# Side-chain changes in a minibinder against a Rhizobium MaoC/PaaZ domain protein

The starting design was a 92-residue minibinder, modelled against a MaoC/PaaZ C-terminal domain-containing protein from Rhizobium.

Target: MRFEDVWPRDTASEIGSYHFTPEKIIEFASKFDPQYFHLDAERAKESVLGGLCASGWHVCSAWMGLNVAYMFGEFKRMVKEGHPAPKLGPALGFRDLRWRIPVFAGDVVTYSNTLTRTVRAPNHADRLLHDVYCEGKNQDGKIVVSFTPTVIEFI

Starting design: GLDDNDVIAIFAFVQLNEDDEDKKPKNVQFFVAVYNEETDEVQEPQFANVRKEDGKELDEDDIIKITAKQKKEIKKSDDIDDFPKIAKRVVR

The two are predicted to dock like this:
Amino acid sequence: MRFEDVWPRDTASEIGSYHFTPEKIIEFASKFDPQYFHLDAERAKESVLGGLCASGWHVCSAWMGLNVAYMFGEFKRMVKEGHPAPKLGPALGFRDLRWRIPVFAGDVVTYSNTLTRTVRAPNHADRLLHDVYCEGKNQDGKIVVSFTPTVIEFI
Amino acid sequence: GLDDNDVIAIFAFVQLNEDDEDKKPKNVQFFVAVYNEETDEVQEPQFANVRKEDGKELDEDDIIKITAKQKKEIKKSDDIDDFPKIAKRVVR
Repeated sequence: MRFEDVWPRDTASEIGSYHFTPEKIIEFASKFDPQYFHLDAERAKESVLGGLCASGWHVCSAWMGLNVAYMFGEFKRMVKEGHPAPKLGPALGFRDLRWRIPVFAGDVVTYSNTLTRTVRAPNHADRLLHDVYCEGKNQDGKIVVSFTPTVIEFI
Repeated sequence: GLDDNDVIAIFAFVQLNEDDEDKKPKNVQFFVAVYNEETDEVQEPQFANVRKEDGKELDEDDIIKITAKQKKEIKKSDDIDDFPKIAKRVVR
């Protein structure tokens, strides 16, 4: 089975949701992005952001966790049904990363992936490059993050 | 620690710039997630922002090699919380 069997071309696939609790926001930021508006709710109210919010990298991290769970769950099902799973490499960079709206404490972000492009890798006959449009929407249906990673599939 | 059912996934977030080779970013963001094949659970991902000091661009083959080395080092340390240090060490 191929990458397209997990992510149908030009079709948005919902991969799950993440609840950005104050505790999770502070935990991530204390380790990886320790800015006051990600750590201190009272001080964050005085920031230009207007309240305690998640690091932009936390918003991407939540996508990563959901994406891994979704893909490996699908791969496990394919193998159980007697089909080889796609052989993937790491994601190779991204285009158009935009943190469009702050993700505040209490927000729930629902993520989706859309396979938009597949090409043969230049100078590498053993692999395909896939562009995947990724976005997260908050509970009000507004896009808070979008980006397009390139993923390697070995053939 | 990690068990035999844990699968390590690493994403390298390097911003691509098709039109300007002179403005390549010096930082590479790595995310690591651990998926357990028995439970179908994913641990909260770890993050590393790694600065490349020599100014060289990481190409596709570099990313593949680096992430493979990072996975080996994570398995040796048996502690996913070591990832930020491992990610920095392997890139240098």

The binder's first strand and following loop ran along target residues 91–95, with backbone hydrogen bonds from A12, V14 and L16. Its second and third strands covered a helical, largely nonpolar target surface including F28, F32, W57, M64, V68 and F72. Its first helix rested on target P90, L92 and I152.

All structures and binding effects described here were computed, and none was measured. Each round changed binder residues in the parent, the best design up to that point.

## 1. V7L and V42L

V7L with V42L gave a large predicted loss, and the starting design remained the parent. In strand 1, L7 touched target F72 as valine had. Loop residue V42 had packed against target G65, V68 and A69, but leucine reached only G65, and binder P45 slipped off target M64 and G65. The longer side chain may have fitted poorly against this helix, although neither change was tested alone.

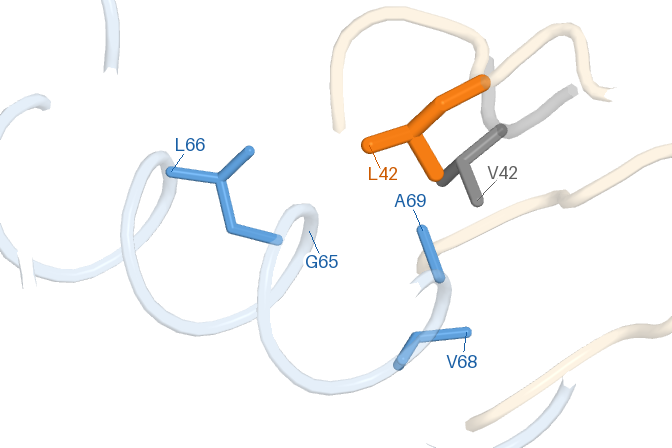
V42L beside target G65, V68 and A69, with the old side chain gray, the new one orange and target residues blue. Only one of the repeated predictions is pictured each time, with dashes for its possible hydrogen bonds; only those that persist from model to model count as bonds in the text.

## 2. F47E and K52L

A large predicted loss followed F47E and K52L, which were discarded. The variant could not be placed reliably on the target. In strand 3, F47 had lain against target F28, F32 and W57, whereas loop residue K52 had made no consistent contact. Putting a carboxylate into that aromatic cluster was the likelier cause.

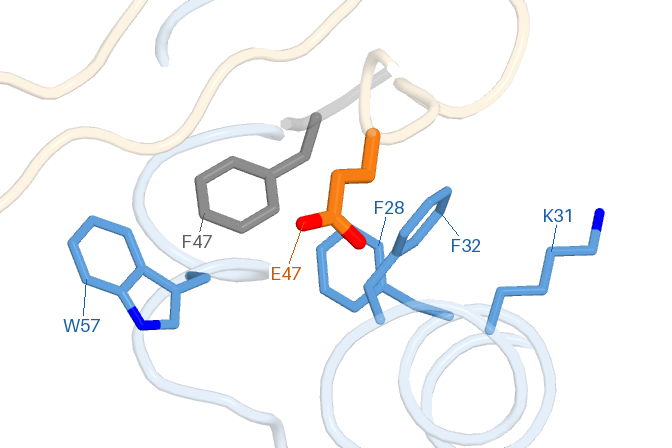
F47E with target F28, K31, F32 and W57.

## 3. V14Y, E44V and D61N

Together, V14Y, E44V and D61N produced a large predicted loss and were dropped. No dependable pose emerged. In the parent, V14 had hydrogen-bonded through its backbone to target F94, E44 had engaged target Y18 and K24, and D61 had paired with target R127. Valine and asparagine could not supply those two salt bridges, and tyrosine added bulk beside the paired backbones. Any of these could have contributed.

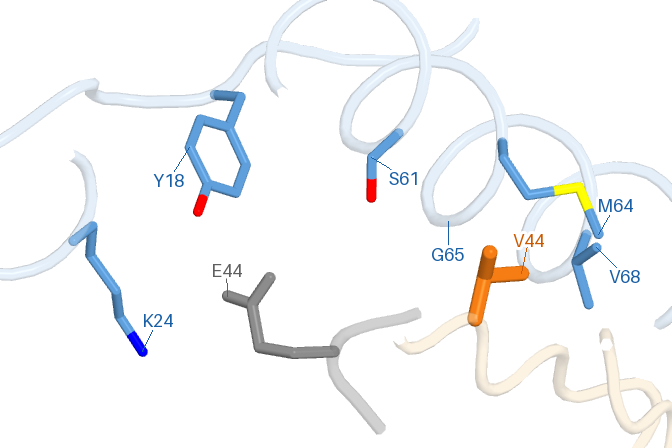
E44V near target Y18 and K24, with the variant laid onto the parent's pose.

## 4. F11M, Q15V and Y35L

F11M, Q15V and Y35L left predicted binding about the same, so the parent stood. In strand 1, M11 retained target W63 and M64 but lost A91. In strand 2, L35 retained target F72 but lost A69. Loop position 15 exchanged target F94 for W57 and L97. Smaller nonpolar groups apparently covered these surfaces adequately, though opposing effects may have cancelled.

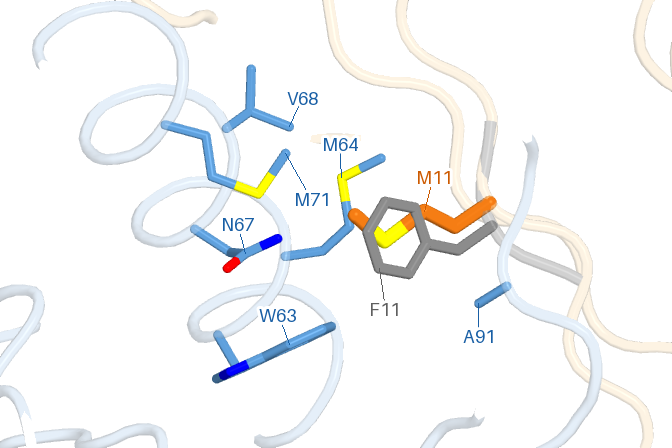
F11M with target W63, M64 and A91.

## 5. I10L and E60F

With I10L and E60F there was no clear predicted change, and neither was kept. Strand position 10 only grazed the target with either side chain. In helix 1, F60 still touched target L92 but gave up glutamate's contact with I152 and salt bridge to R127. That particular ion pair thus seemed dispensable in this setting.

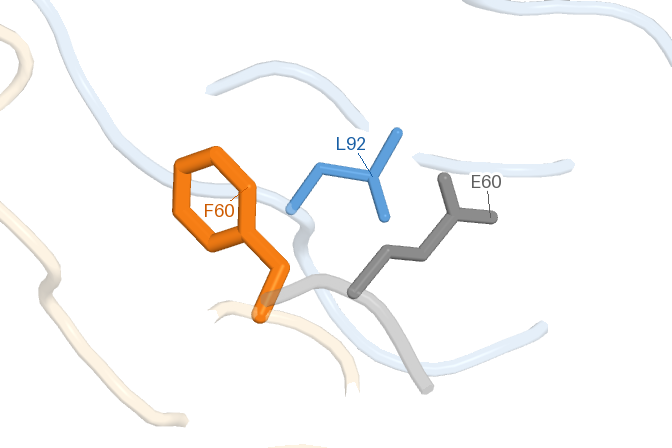
E60F beside target L92, with the old binder laid onto the new pose.

## 6. Q15E, F47L and Q70M

Q15E, F47L and Q70M brought a predicted gain, and this variant became the parent. L47 kept phenylalanine's contacts with target F28, F32 and W57, suggesting that the cluster accepted aliphatic as well as aromatic partners. Position 15 lost its packing against target F94, and helix position 70 had no regular contact before or after. These contacts did not explain the gain.

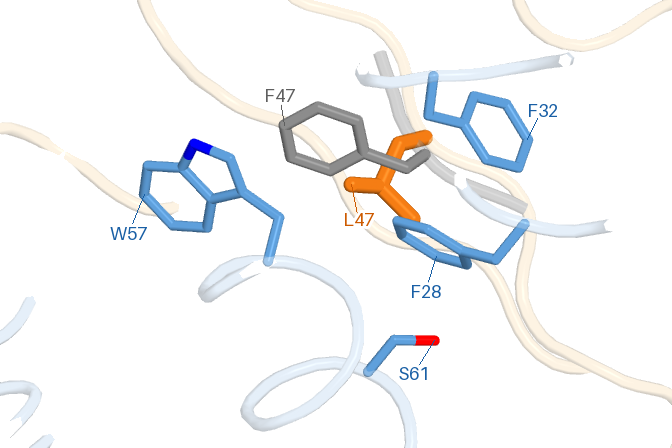
F47L against target F28, F32 and W57.

## 7. Y35K and Q46M

The pair Y35K and Q46M caused a large predicted loss and was set aside. Its placement on the target was uncertain. Y35 had covered target A69 and F72, and Q46, in strand 3, had touched target F32. Since leucine at 35 had been tolerated in round 4, lysine's charge near target K76 was a more plausible problem than removal of the ring. Q46M could also have mattered.

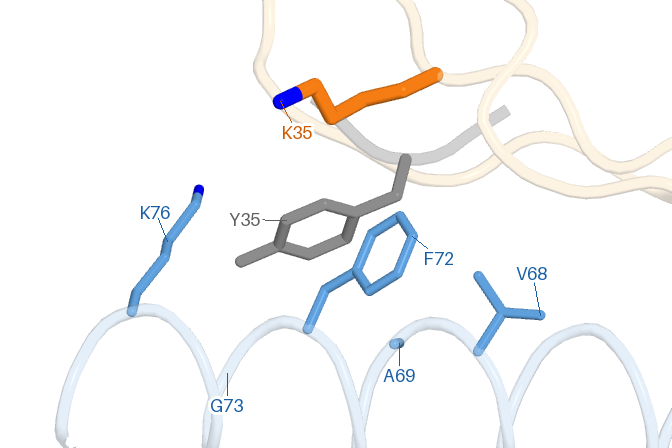
Y35K near target A69, F72 and K76.

## 8. A33G and E44L

For A33G with E44L, the predicted loss was large, and the parent was retained. The model found no convincing arrangement of the complex. Glycine removed the methyl group that had met target M64 and V68, and may have loosened strand 2. Leucine could not reproduce glutamate's hydrogen bond to target Y18 or salt bridge to K24. Both nonpolar replacements of E44 had now accompanied large losses, though always alongside other changes.

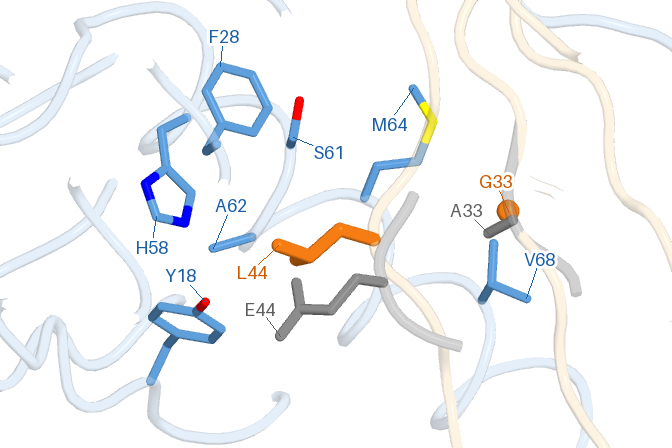
E44L and A33G with surrounding target residues, including Y18, M64 and V68.

## 9. V14S and F31M

V14S and F31M yielded a predicted gain and were carried forward in a new parent. V14 had only brushed the target in the round 6 design, whereas S14 formed the backbone hydrogen bond to target F94. In strand 2, M31 kept target C60, S61 and M64 while releasing W57. Binder A12 and L16 also gained packing against target L92, although A9 lost target F72. A smaller serine and a flexible methionine may together have let the backbones settle more closely.

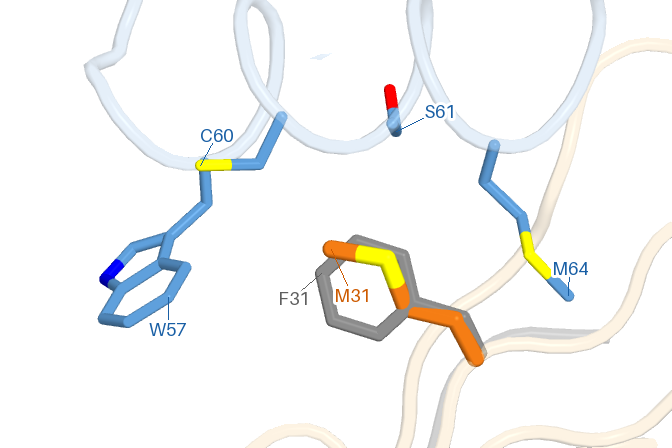
F31M with target W57, C60, S61 and M64.

## 10. E21F and K85E

Predicted binding was essentially unchanged by E21F and K85E, which were not adopted. Neither loop position 21 nor position 85 in helix 2 engaged the target consistently, before or after, which probably explained why such different chemistry had so little effect.

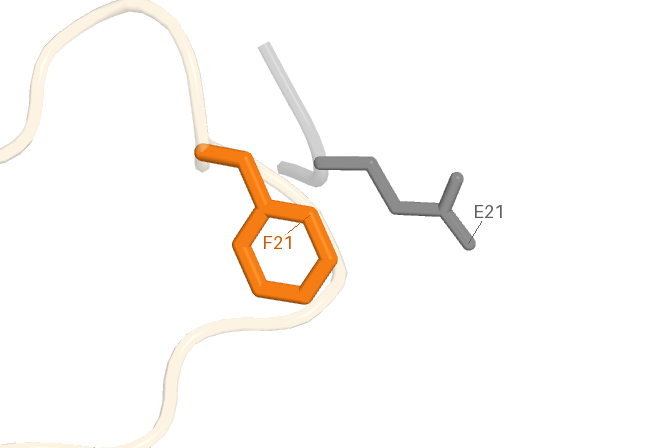
E21F, with no target residue close enough to be drawn.

## 11. E18D, E21F and V91A

The combination of E18D, E21F and V91A led to a predicted loss and was dropped. D18 formed a salt bridge with target R95, which glutamate had scarcely reached, while loop positions 21 and 91 remained without stable target contacts. The interface offered no explanation. V91A might have weakened the binder's own packing, but it was not tested separately.

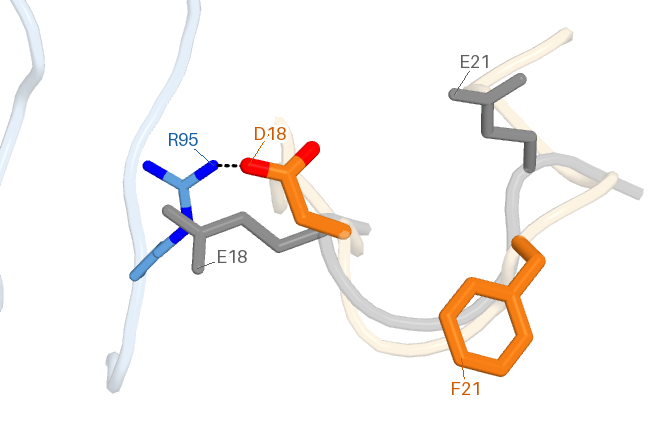
E18D and E21F, shown with target R95.

## 12. E60R and D61Y

E60R and D61Y resulted in a predicted loss, leaving the parent in place. Both salt bridges from helix 1 to target R127 disappeared. R60 touched only target L92, and Y61 found no lasting partner. Binder A12 also lost its backbone bonds to target A91 and G93. Round 5 had tolerated removing one acid, so losing both, or placing arginine near target R127, may have displaced the binder.

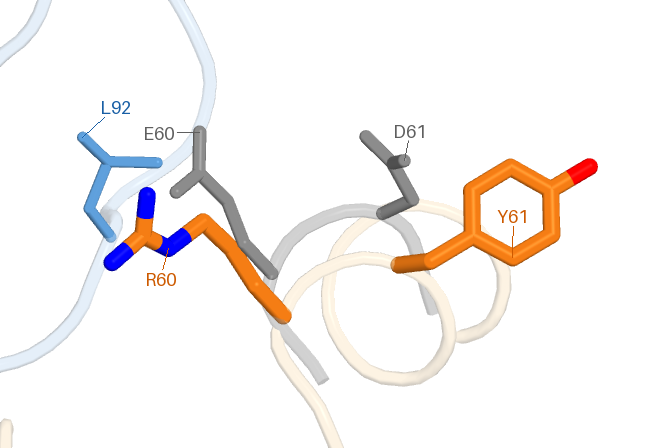
E60R and D61Y near target L92, with the old binder laid onto the new pose.

## 13. V7A and E37V

Changing V7A and E37V made little predicted difference, and the parent stayed. A7 still reached target F72, and binder A9 regained contact with it. In the loop, V37 lost glutamate's packing against target K76 but preserved the hydrogen bond, which came from the backbone and needed no acidic side chain.

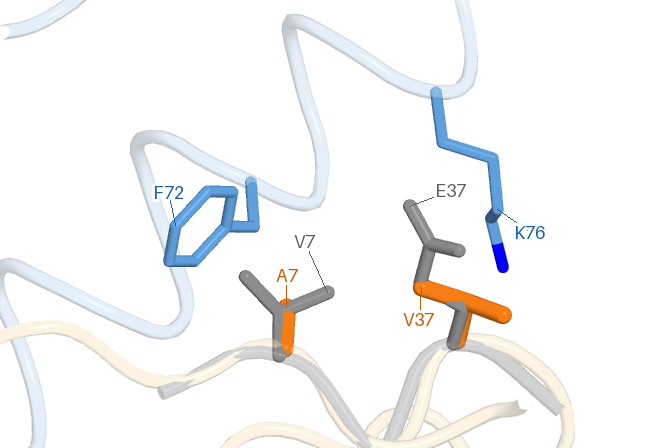
E37V and V7A with target F72 and K76.

## 14. A9S, A12V and E18D

Neither a predicted gain nor a loss emerged from A9S, A12V and E18D, so none was retained. In strand 1, S9 still touched target V68, and V12 maintained the backbone bonds to target A91 and G93 and the packing on L92. D18 again paired with target R95 without evident benefit, perhaps because exposed salt bridges compete with water.

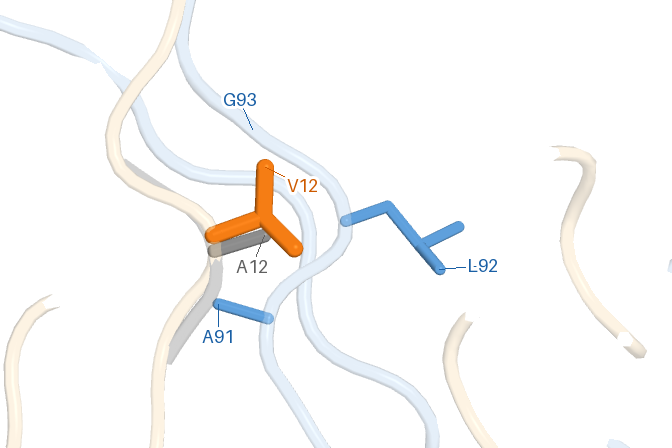
A12V alongside target A91, L92 and G93.

## 15. A9S, F11Q and N17D

A9S, F11Q and N17D were roughly neutral for predicted binding and were not carried forward. S9 again met target V68. Q11 held target M64 and A91 but lost W63 and P90, and loop residue D17 came only marginally into contact with target R95. As in round 4, position 11 appeared not to require an aromatic ring.

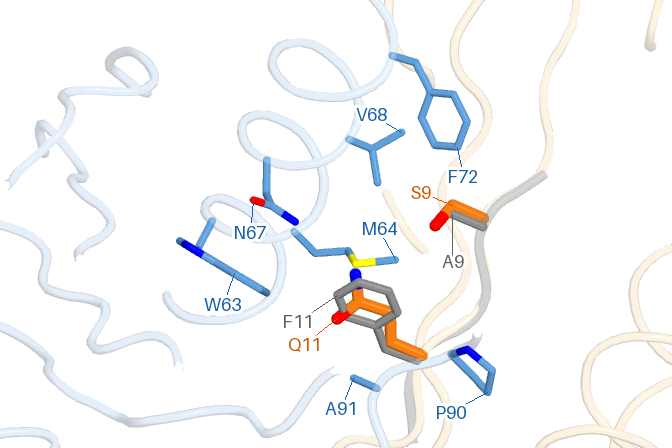
F11Q and A9S near target W63, M64, V68, P90 and A91.

## 16. E15R, V42A and L47A

E15R, V42A and L47A incurred a large predicted loss and were rejected. In the parent, E15 had touched target F94 and hydrogen-bonded to the backbone of D96, despite their like charges. R15 removed that repulsion but retained only the F94 contact. A42 lost target G65, and A47 lost target F28 while keeping F32. Trimming two nonpolar side chains probably left the helical surface poorly covered, though arginine's share was unresolved.

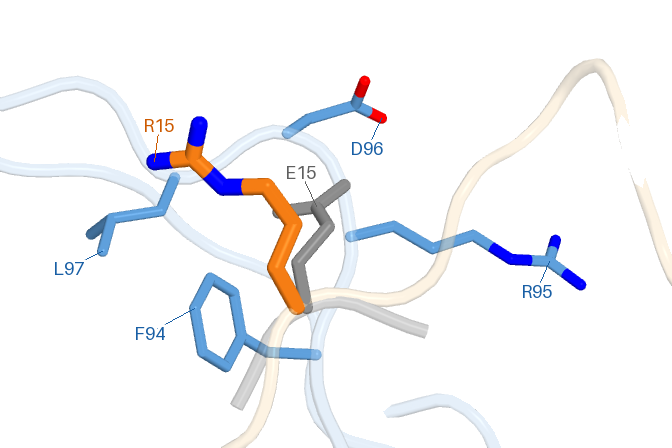
E15R with target F94, R95, D96 and L97.

## What the predictions favored

The best design was that of round 9, carrying V14S, Q15E, F31M, F47L and Q70M. It showed a large predicted gain over the start, with a reliably modelled interface.

Final design: GLDDNDVIAIFAFSELNEDDEDKKPKNVQFMVAVYNEETDEVQEPQLANVRKEDGKELDEDDIIKITAKMKKEIKKSDDIDDFPKIAKRVVR

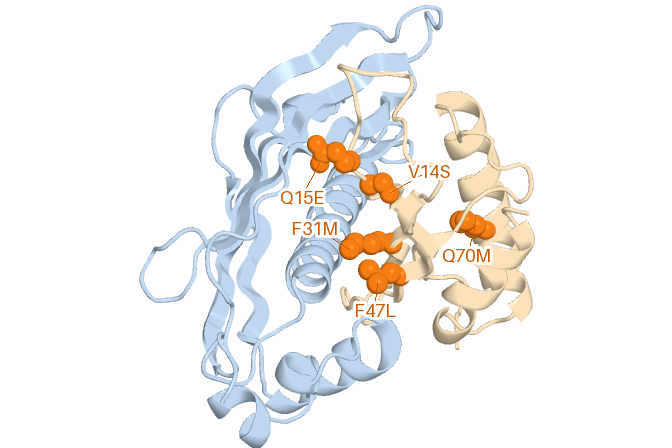
The final complex, with the target pale blue, the binder pale orange and side chains that differ from the start as orange spheres.

Because changes came in groups, preferences at single positions remained inferences. The predictions favored backbone pairing of binder residues 12, 14 and 16 with target A91, G93 and F94, with a small side chain at 14. Binder F13, L16, I63 and I64 supplied nonpolar packing around this strand and were never varied.

Against the target's helices, the predictions favored moderately sized nonpolar groups: methionine at binder position 31, alanine at 33, tyrosine or leucine at 35, valine at 42 and leucine at 47. They also favored binder E44 facing target Y18 and K24, and at least one acid at 60 or 61 facing target R127. Binder positions 7, 9, 11 and 37 were more permissive.

The changes to avoid, judged by the predicted losses they accompanied, were charge at binder position 35 or 47, glycine at 33, resizing V42, alanine at 47, a nonpolar residue at 44, and removal of both acids facing target R127.